Nanobody design against an HrcA-type winged helix-turn-helix domain

This site posed the problem of covering greasy side chains on a largely helical surface while accommodating the charged and polar groups scattered among them. The target was a winged helix-turn-helix transcription repressor HrcA DNA-binding domain-containing protein from Haloarculaceae, and the binder was a 126-residue nanobody. All structures and binding effects described here were predicted by computation, and none was measured.

Target sequence: MSLSPHTVLVTLCDRYDATEEPVAPDTVADLCGESPADVIRVLRSLCGTEFVVETDDGYRPTITAREFLRLNVELEDVVAVDVVDG

Starting nanobody: QVQLQESGGGLVQAGGSLTLSCAVSGLISSIDILGWFRQAPGKEREFVAAIRVSSGSTYYTDSVKGRFTISRDNAKNTVFLQMNSLKPEDTAVYYCAAFTESFFSGYSDGFDGIYWGQGTQVTVSS

Backbone model:
């Protein structure tokens, strides 16, 4: 599994949405299955791009990041999948 | 590398129209999504409109649907935002953005998945 900025960002957003608290880099690393050092490098790069904010308590996503992730899904050329019969 | 340069901003009365342009240069083949974001004073930058390069599919934030249109000129590597029925609430610095394939494909030695222009001011007076 390769570490990508997208994977880190999705992981951060998912955790932040569940807790509504900044996320420690060790937590992101555990969830991604990657080294903390690699994850910290990616998180800091994302801070330089308006996607992530570093706080005293960890990292949180911005509105820009949430909109970007939604954009990527909404722009996919994906045919709607039939809903499983209830 | 990708370079983005916005133009077309200015002062316009409410109800008016304005067309923003974004000239795209550099490694254009790497671009997956082109879009417009805006930032009002004291707020985080927010999404306005985007287009997927490969499919031409578009997406808009709810507050601009029916008023704004994003489009591309493939021959000139330019993306446009046509803004109609402008409201004072649309006042912001508008940024062109390019999202590249590398955002999804791996870490390598740097983050080059997103590029931003310098922004162009749009002011809508009542």
């Amino acid at each position: 599994m390769s570490l990508s900025p997208h994977t880190v960002l999705v992981t951060l957003c998912d955790r932040y949405d569940a807790t509504e608290e900044p996320v420690a880099p060790d937590t992101v690393a555990d969830l991604c299955g990657e080294s903390p050092a690699d994850v910290i490098r990616v998180l800091r790069s994302l801070c330089g791009t308006e996607f992530v904010v570093e706080t005293d308590d960890g990292y949180r996503p911005t509105i820009t990041a949430r909109e970007f992730l939604r954009l990527n899904v909404e722009l996919e050329d994906v045919v709607a999948v039939d809903v499983v019969d209830g | 590398q990708v370079q983005l340069q916005e133009s077309g901003g200015g002062l316009v009365q409410a109800g008016g129209s304005l067309t923003l342009s974004c000239a795209v240069s550099g490694l254009i083949s790497s671009i997956d999504i082109l879009g417009w974001f805006r930032q009002a004073p004291g707020k985080e930058r927010e999404f306005v409109a985007a287009i997927r390069v490969s499919s031409g599919s578009t997406y808009y934030t709810d507050s601009v649907k029916g008023r704004f249109t994003i489009s591309r000129d493939n021959a000139k590597n330019t993306v446009f935002l046509q803004m109609n029925s402008l409201k004072p609430e649309d006042t912001a610095v508008y940024y062109c953005a390019a999202f590249t394939e590398s955002f999804f494909s791996g870490y390598s030695d740097g983050f080059d998945g997103i590029y931003w222009g310098q922004g162009t001011q749009v002011t809508v007076s009542s």

Numbering runs sequentially along each chain, without an antibody scheme. In the starting model, the nanobody's framework lay against the target's E50, R60 and T62 to E67. CDR1 and CDR2 met the helical stretch around target L71 and L75, while CDR3 reached P5, H6, T49, F51 and F68. A script chose the mutations, and each candidate was made from and compared with the baseline, meaning the best design up to that point.

The first candidate combined F104Y and D112P in CDR3, and it beat the starting design on predicted affinity. F104 had packed against target H6, F68 and N72. Tyrosine gave up F68 but kept the other two and hydrogen-bonded to N72. D112 had made no steady contact, whereas proline settled against target P5 and S45, as neighbouring F111 left the surface. Either the added hydroxyl or the rigid, nonpolar ring could have helped, and both mutations were carried forward.

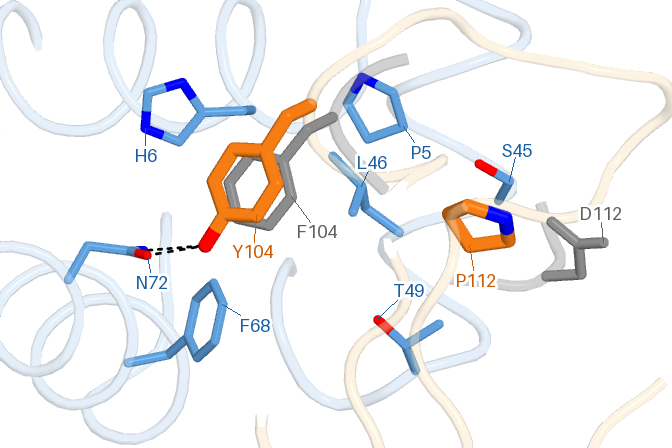
F104Y and D112P near target P5, H6, S45 and N72, with old side chains in gray, new ones in orange and target residues in blue. These views use one predicted model apiece and draw its polar contacts as dashes; only those that persist from model to model count as bonds in the text.

Predicted binding after F111D was stronger. This CDR3 phenylalanine no longer had a steady partner, and aspartate only grazed target P5, so the contacts did not explain the gain. An idle hydrophobic ring may simply have been less suitable there than a charge at home in water. D111 joined the baseline.

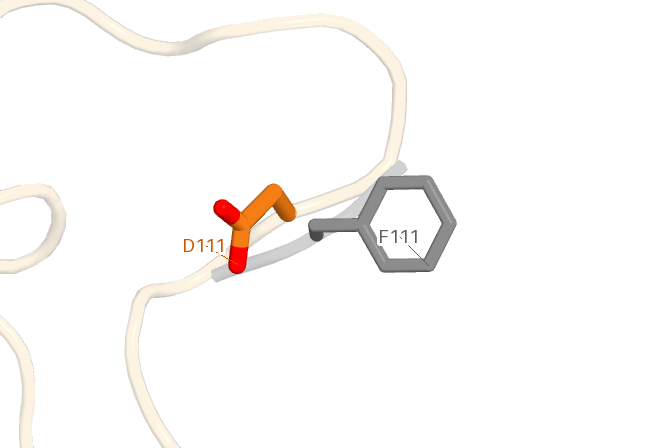
F111D, with no target residue close enough to be drawn.

With R52W in CDR2, computed binding went down. Arginine had packed on target L75 and hydrogen-bonded to its backbone. Tryptophan lay against L71 and L75 but lost that bond, and binder I33 came away from L75. Extra hydrophobic surface apparently could not replace a flexible hydrogen-bond donor.

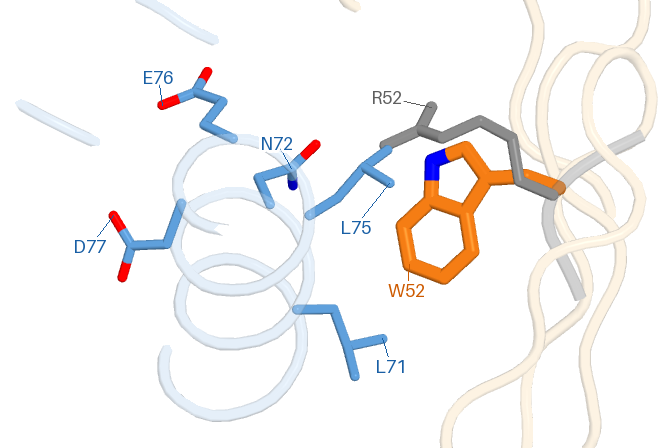
R52W beside target L71, N72, L75 and E76.

The candidate carrying Y59I and I114G lost heavily to the baseline on predicted affinity. In CDR2, isoleucine reached the same target residues as tyrosine had: L71, E74 and L75. In CDR3, glycine gave up the packing of I114 against target T49 and F51. That uncovered patch was the more visible cost, although the two mutations were not tested separately.

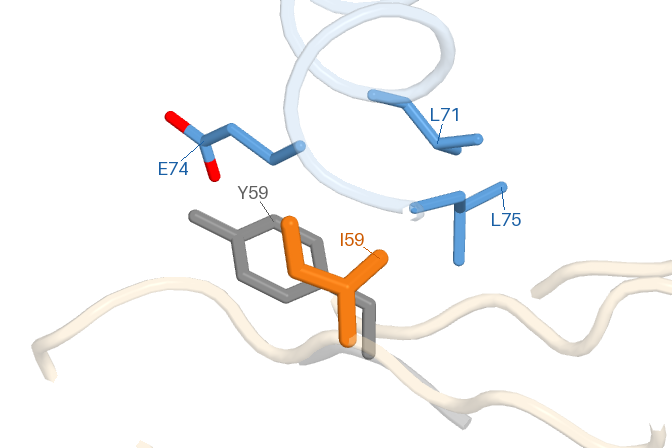
Y59I beside target L71, E74 and L75.

Modelled binding after R52N and P112G was much weaker. The short asparagine made no steady contact where arginine had held target L75. Glycine barely reached target P5 and S45, whereas proline had packed on both and on T49. Each change removed contacts, and glycine probably loosened CDR3 too, so neither could be blamed alone.

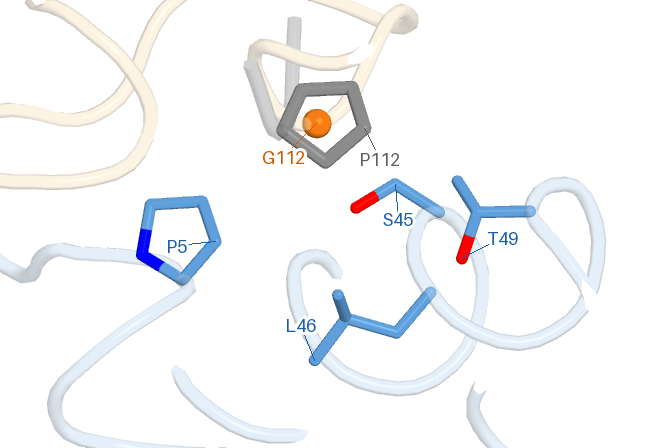
P112G near target P5, S45, L46 and T49.

When Y104Q was made, predicted binding fell. Like tyrosine, glutamine packed on target H6 and hydrogen-bonded to N72, although binder P112 lost touch with P5. The bond alone was evidently not enough, which suggested that tyrosine's broad, rigid ring also mattered.

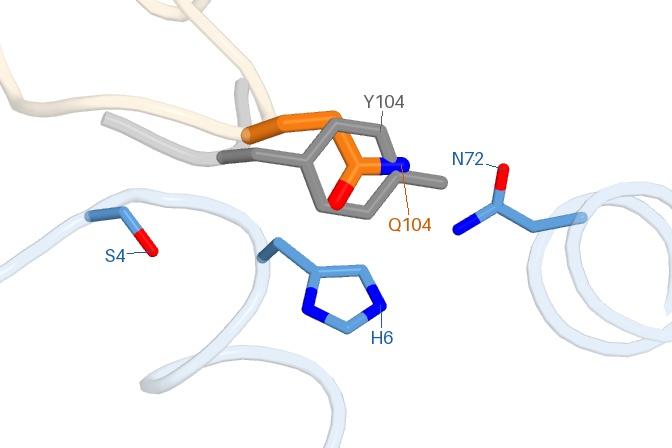
Y104Q beside target S4, H6 and N72.

Against the baseline, the Y107S variant won on predicted affinity. This CDR3 tyrosine had packed on target R41 and V42 and made a backbone hydrogen bond with L3, while serine merely brushed S2. Elsewhere in the loop, however, F103 gained target F51, and Y104 gained packing on N72 and a backbone hydrogen bond to S4. Removing the bulky ring may have let its neighbours seat better. S107 was kept.

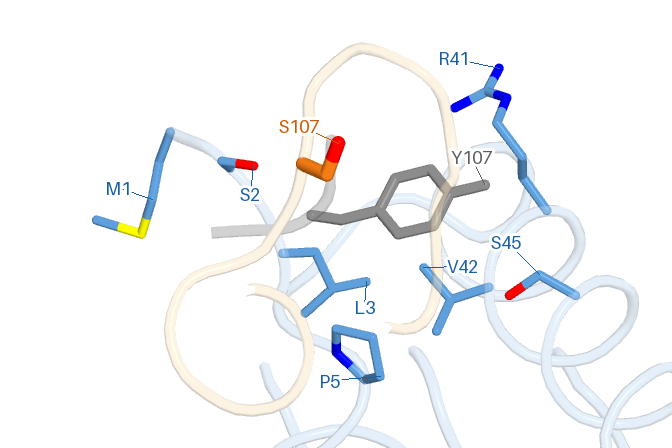
Y107S near target S2, L3, R41 and V42.

Computed binding after T58S was about the same. Both threonine and serine at this CDR2 position only skimmed target L75, so the missing methyl group seemed to have little to do. The baseline retained threonine.

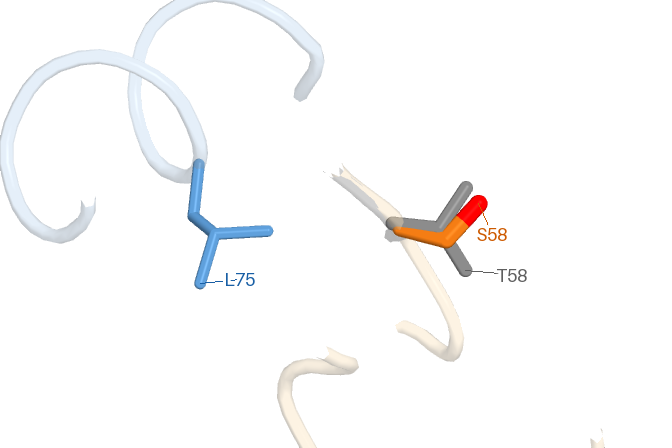
T58S beside target L75.

With I33L in CDR1, predicted binding dropped sharply. Isoleucine had fitted against target F68, L71 and L75. Leucine kept F68 but traded the two leucines for V73, while binder F47 lost its hold on E67 and A50 lost L71. Since these side chains are isomers, the branch point probably mattered, with leucine's shape disturbing the surrounding fit.

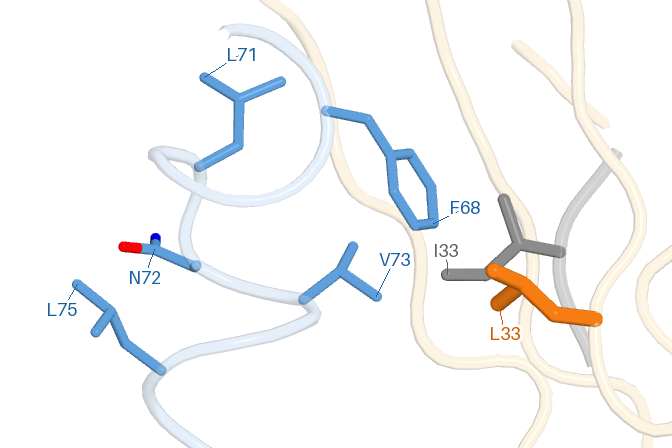
I33L among target F68, L71, V73 and L75.

The CDR2 pair R52S and S57M fell far behind the baseline on modelled affinity. In this baseline, arginine hydrogen-bonded to target N72, packed on L75 and formed a salt bridge with E76. Serine retained only a faint touch on L75. Methionine found no steady partner where S57 had grazed L75 and V79. Losing arginine was the likelier cause, though the pairing left that unproven.

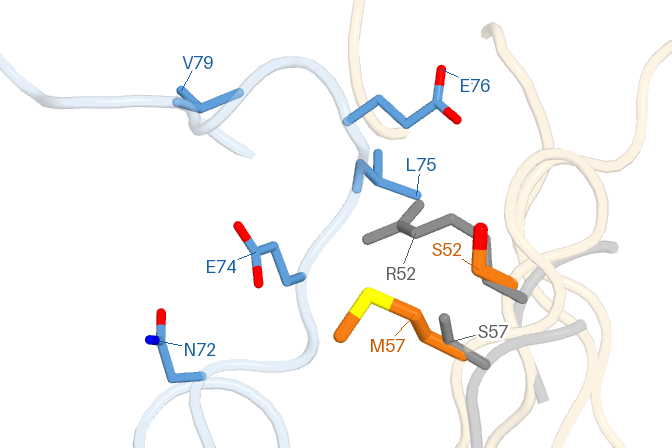
R52S and S57M near target N72, L75, E76 and V79.

Predicted binding after R52F and F99Y was much weaker. Phenylalanine at 52, lacking both charge and hydrogen-bond donors, kept none of arginine's contacts. In CDR3, F99 had packed on target F51 and F68, and tyrosine shifted to F68 and N72. Its hydroxyl may have suited that aromatic patch poorly, but the effect could not be separated from the change at 52.

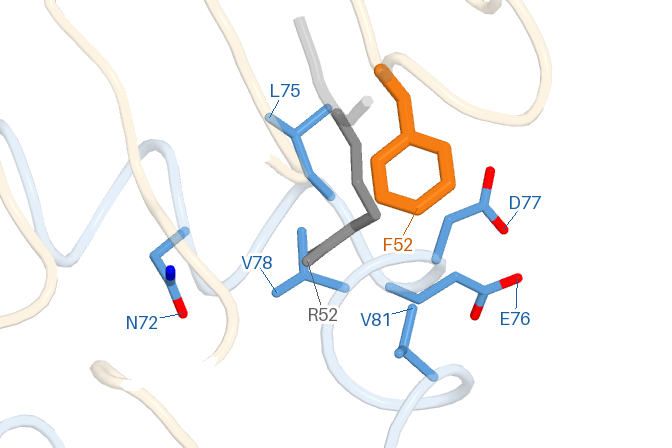
R52F near target N72, L75 and E76.

When F103L and G106D were introduced in CDR3, computed binding went up. F103 had packed on target P5, H6, L9, F51 and F68. Leucine packed only on F68 but preserved the backbone hydrogen bond with H6. Aspartate barely touched L3, where glycine had skirted S2 to P5. Meanwhile binder P112 regained P5, F37 reached L71 and I33 exchanged F68 for N72. The local contacts offered no clear explanation, and the interface may have resettled more broadly. Both mutations entered the baseline.

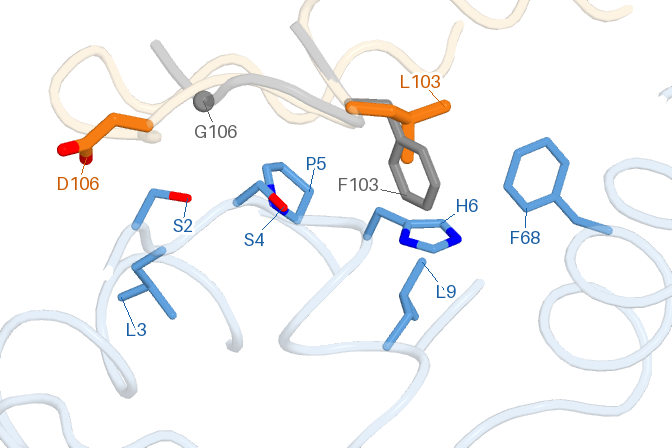
F103L and G106D near target L3, P5, H6, L9 and F68.

The A50G variant roughly tied with the baseline on predicted affinity. Alanine and glycine at this CDR2 position both made only glancing contact with target L71 and L75. Binder I33 and F37 lost their packing on L71 without an evident penalty. Alanine stayed.

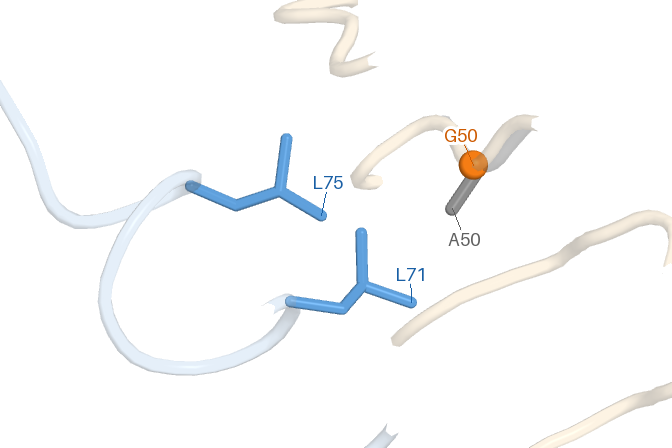
A50G beside target L71 and L75.

Modelled binding after Y104R was weaker. Arginine still packed on target H6 but lost the hydrogen bond to N72, and binder E46 came close to the like-charged target E67. As with glutamine, a flexible polar chain seemed a poor substitute for the tyrosine ring.

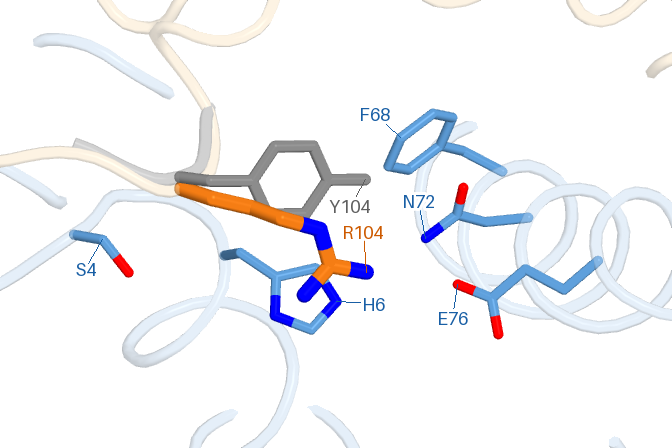
Y104R near target H6, F68, N72 and E76.

With A50M, predicted binding declined. Methionine packed on target F68, L71 and L75, far more fully than alanine had, but binder I33 lost L71, N72 and L75. The longer chain appeared to compete for space that I33 already used well, so its new contacts came at a neighbour's expense.

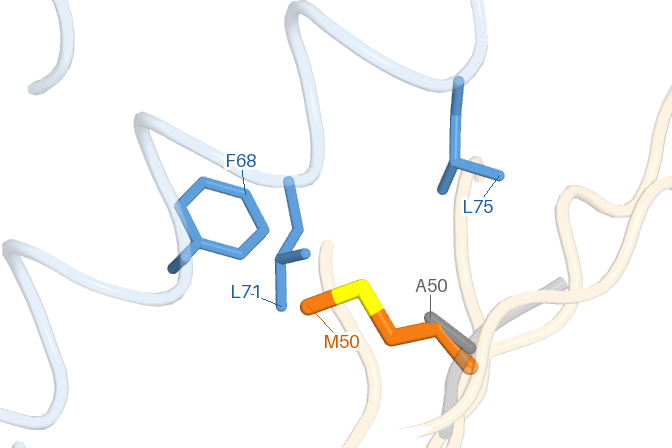
A50M among target F68, L71 and L75.

Against the baseline, S105D came out about even on computed affinity. Serine and aspartate both sat at the edge of the interface, lightly touching target L3, S4 and P5. The charge found no partner and apparently did no harm, and the baseline was unchanged.

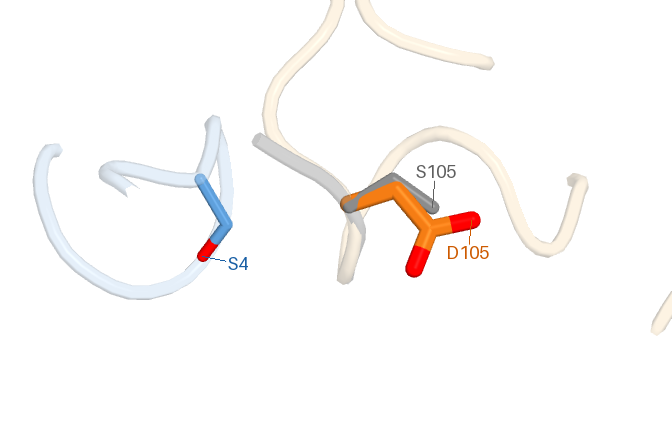
S105D beside target S4.

Predicted binding after L103Q and G110L in CDR3 was far weaker. L103 had packed on target F68 and bonded through its backbone to H6, while G110 had barely touched S45. The variant could not be placed reliably on the target, so its contacts were unknown. A polar amide in a nonpolar spot and added bulk in place of glycine were both plausible causes.

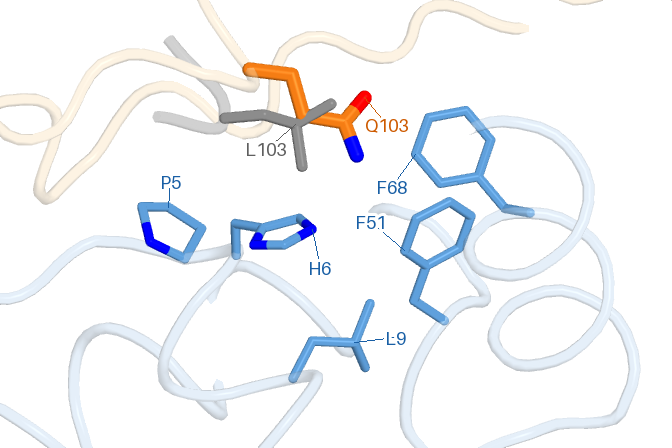
L103Q near target P5, H6, L9, F51 and F68.

When L103A was made alone, modelled binding went down. Alanine still reached target F68, but the backbone hydrogen bond with H6 disappeared. Binder F99 also lost F51, and I33 lost L71 and N72. A side chain of some size seemed necessary to hold this part of the loop in position.

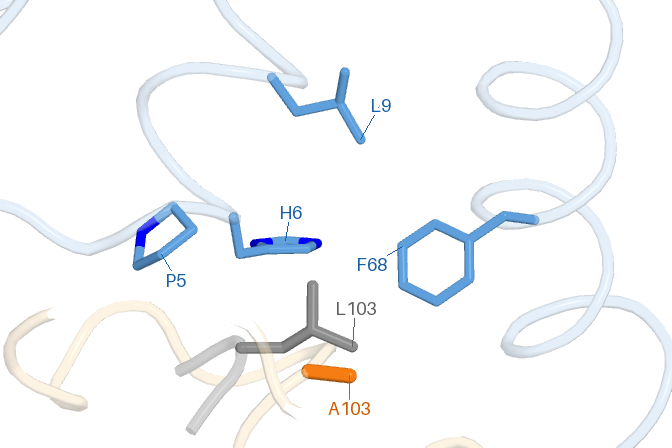
L103A near target P5, H6, L9 and F68.

The candidate with Y104H and I114V lost to the baseline on predicted affinity. Histidine kept the packing on target H6 but not the hydrogen bond to N72, perhaps because it was too short. Valine touched T49 and F51 as isoleucine had, while binder W116 lost target E50. The missing bond was a plausible cause, but valine may have shared the cost.

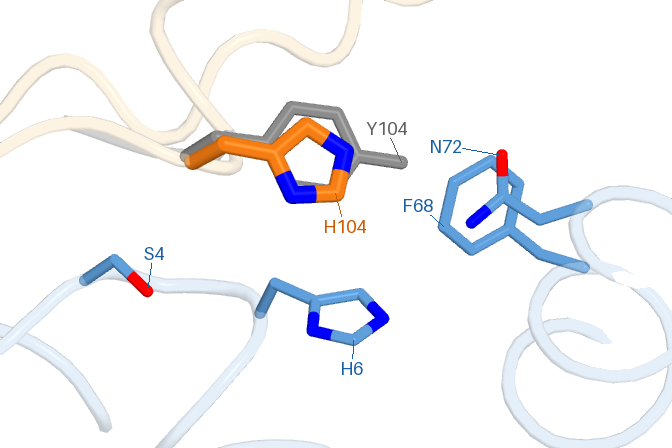
Y104H near target S4, H6, F68 and N72.

The best design overall was therefore the baseline reached with F103L and G106D, which also carried F104Y, Y107S, F111D and D112P. All six mutations lay in CDR3. Its predicted binding was far better than that of the starting nanobody, and its interface was modelled with confidence. In that model, S107 made a backbone hydrogen bond with target L3, and P112 packed on P5, S45, L46 and T49.

Final nanobody: QVQLQESGGGLVQAGGSLTLSCAVSGLISSIDILGWFRQAPGKEREFVAAIRVSSGSTYYTDSVKGRFTISRDNAKNTVFLQMNSLKPEDTAVYYCAAFTESLYSDSSDGDPGIYWGQGTQVTVSS

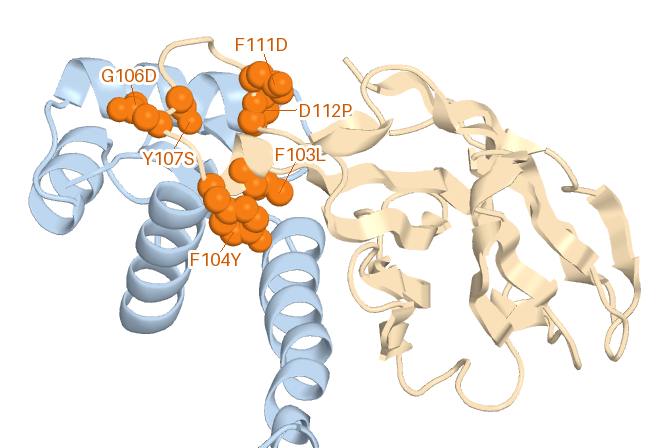
The whole final complex, with the target in pale blue, the binder in pale orange and side chains that differ from the start as orange spheres.

For this target, the predictions favored a closely fitted nonpolar core with well-placed polar groups at its edge. Around target L71, N72 and L75, they favored the β-branched I33, a small residue at binder position 50, and the long, hydrogen-bonding R52, which no tested replacement matched. In CDR3, they favored a medium-sized hydrophobic residue at 103 against target F68, and tyrosine at 104 to pack on H6 and bond to N72. The best design also used P112 and I114 to cover the surface around target T49, F99 against F51 and F68, and Y59 against L71, E74 and L75, though these positions were only changed in pairs.

The framework was never mutated, but it supplied salt bridges from E44 to target R60 and from R45 to E50, along with packing from F37, F47 and W116. At the periphery, the predictions favored small or polar residues over aromatics at binder positions 107 and 111, and were indifferent to the changes tried at 58 and 105. They argued against reshaping or crowding I33, replacing R52 or Y104, trimming 103 to alanine and, less certainly, putting glycine at 112 or 114.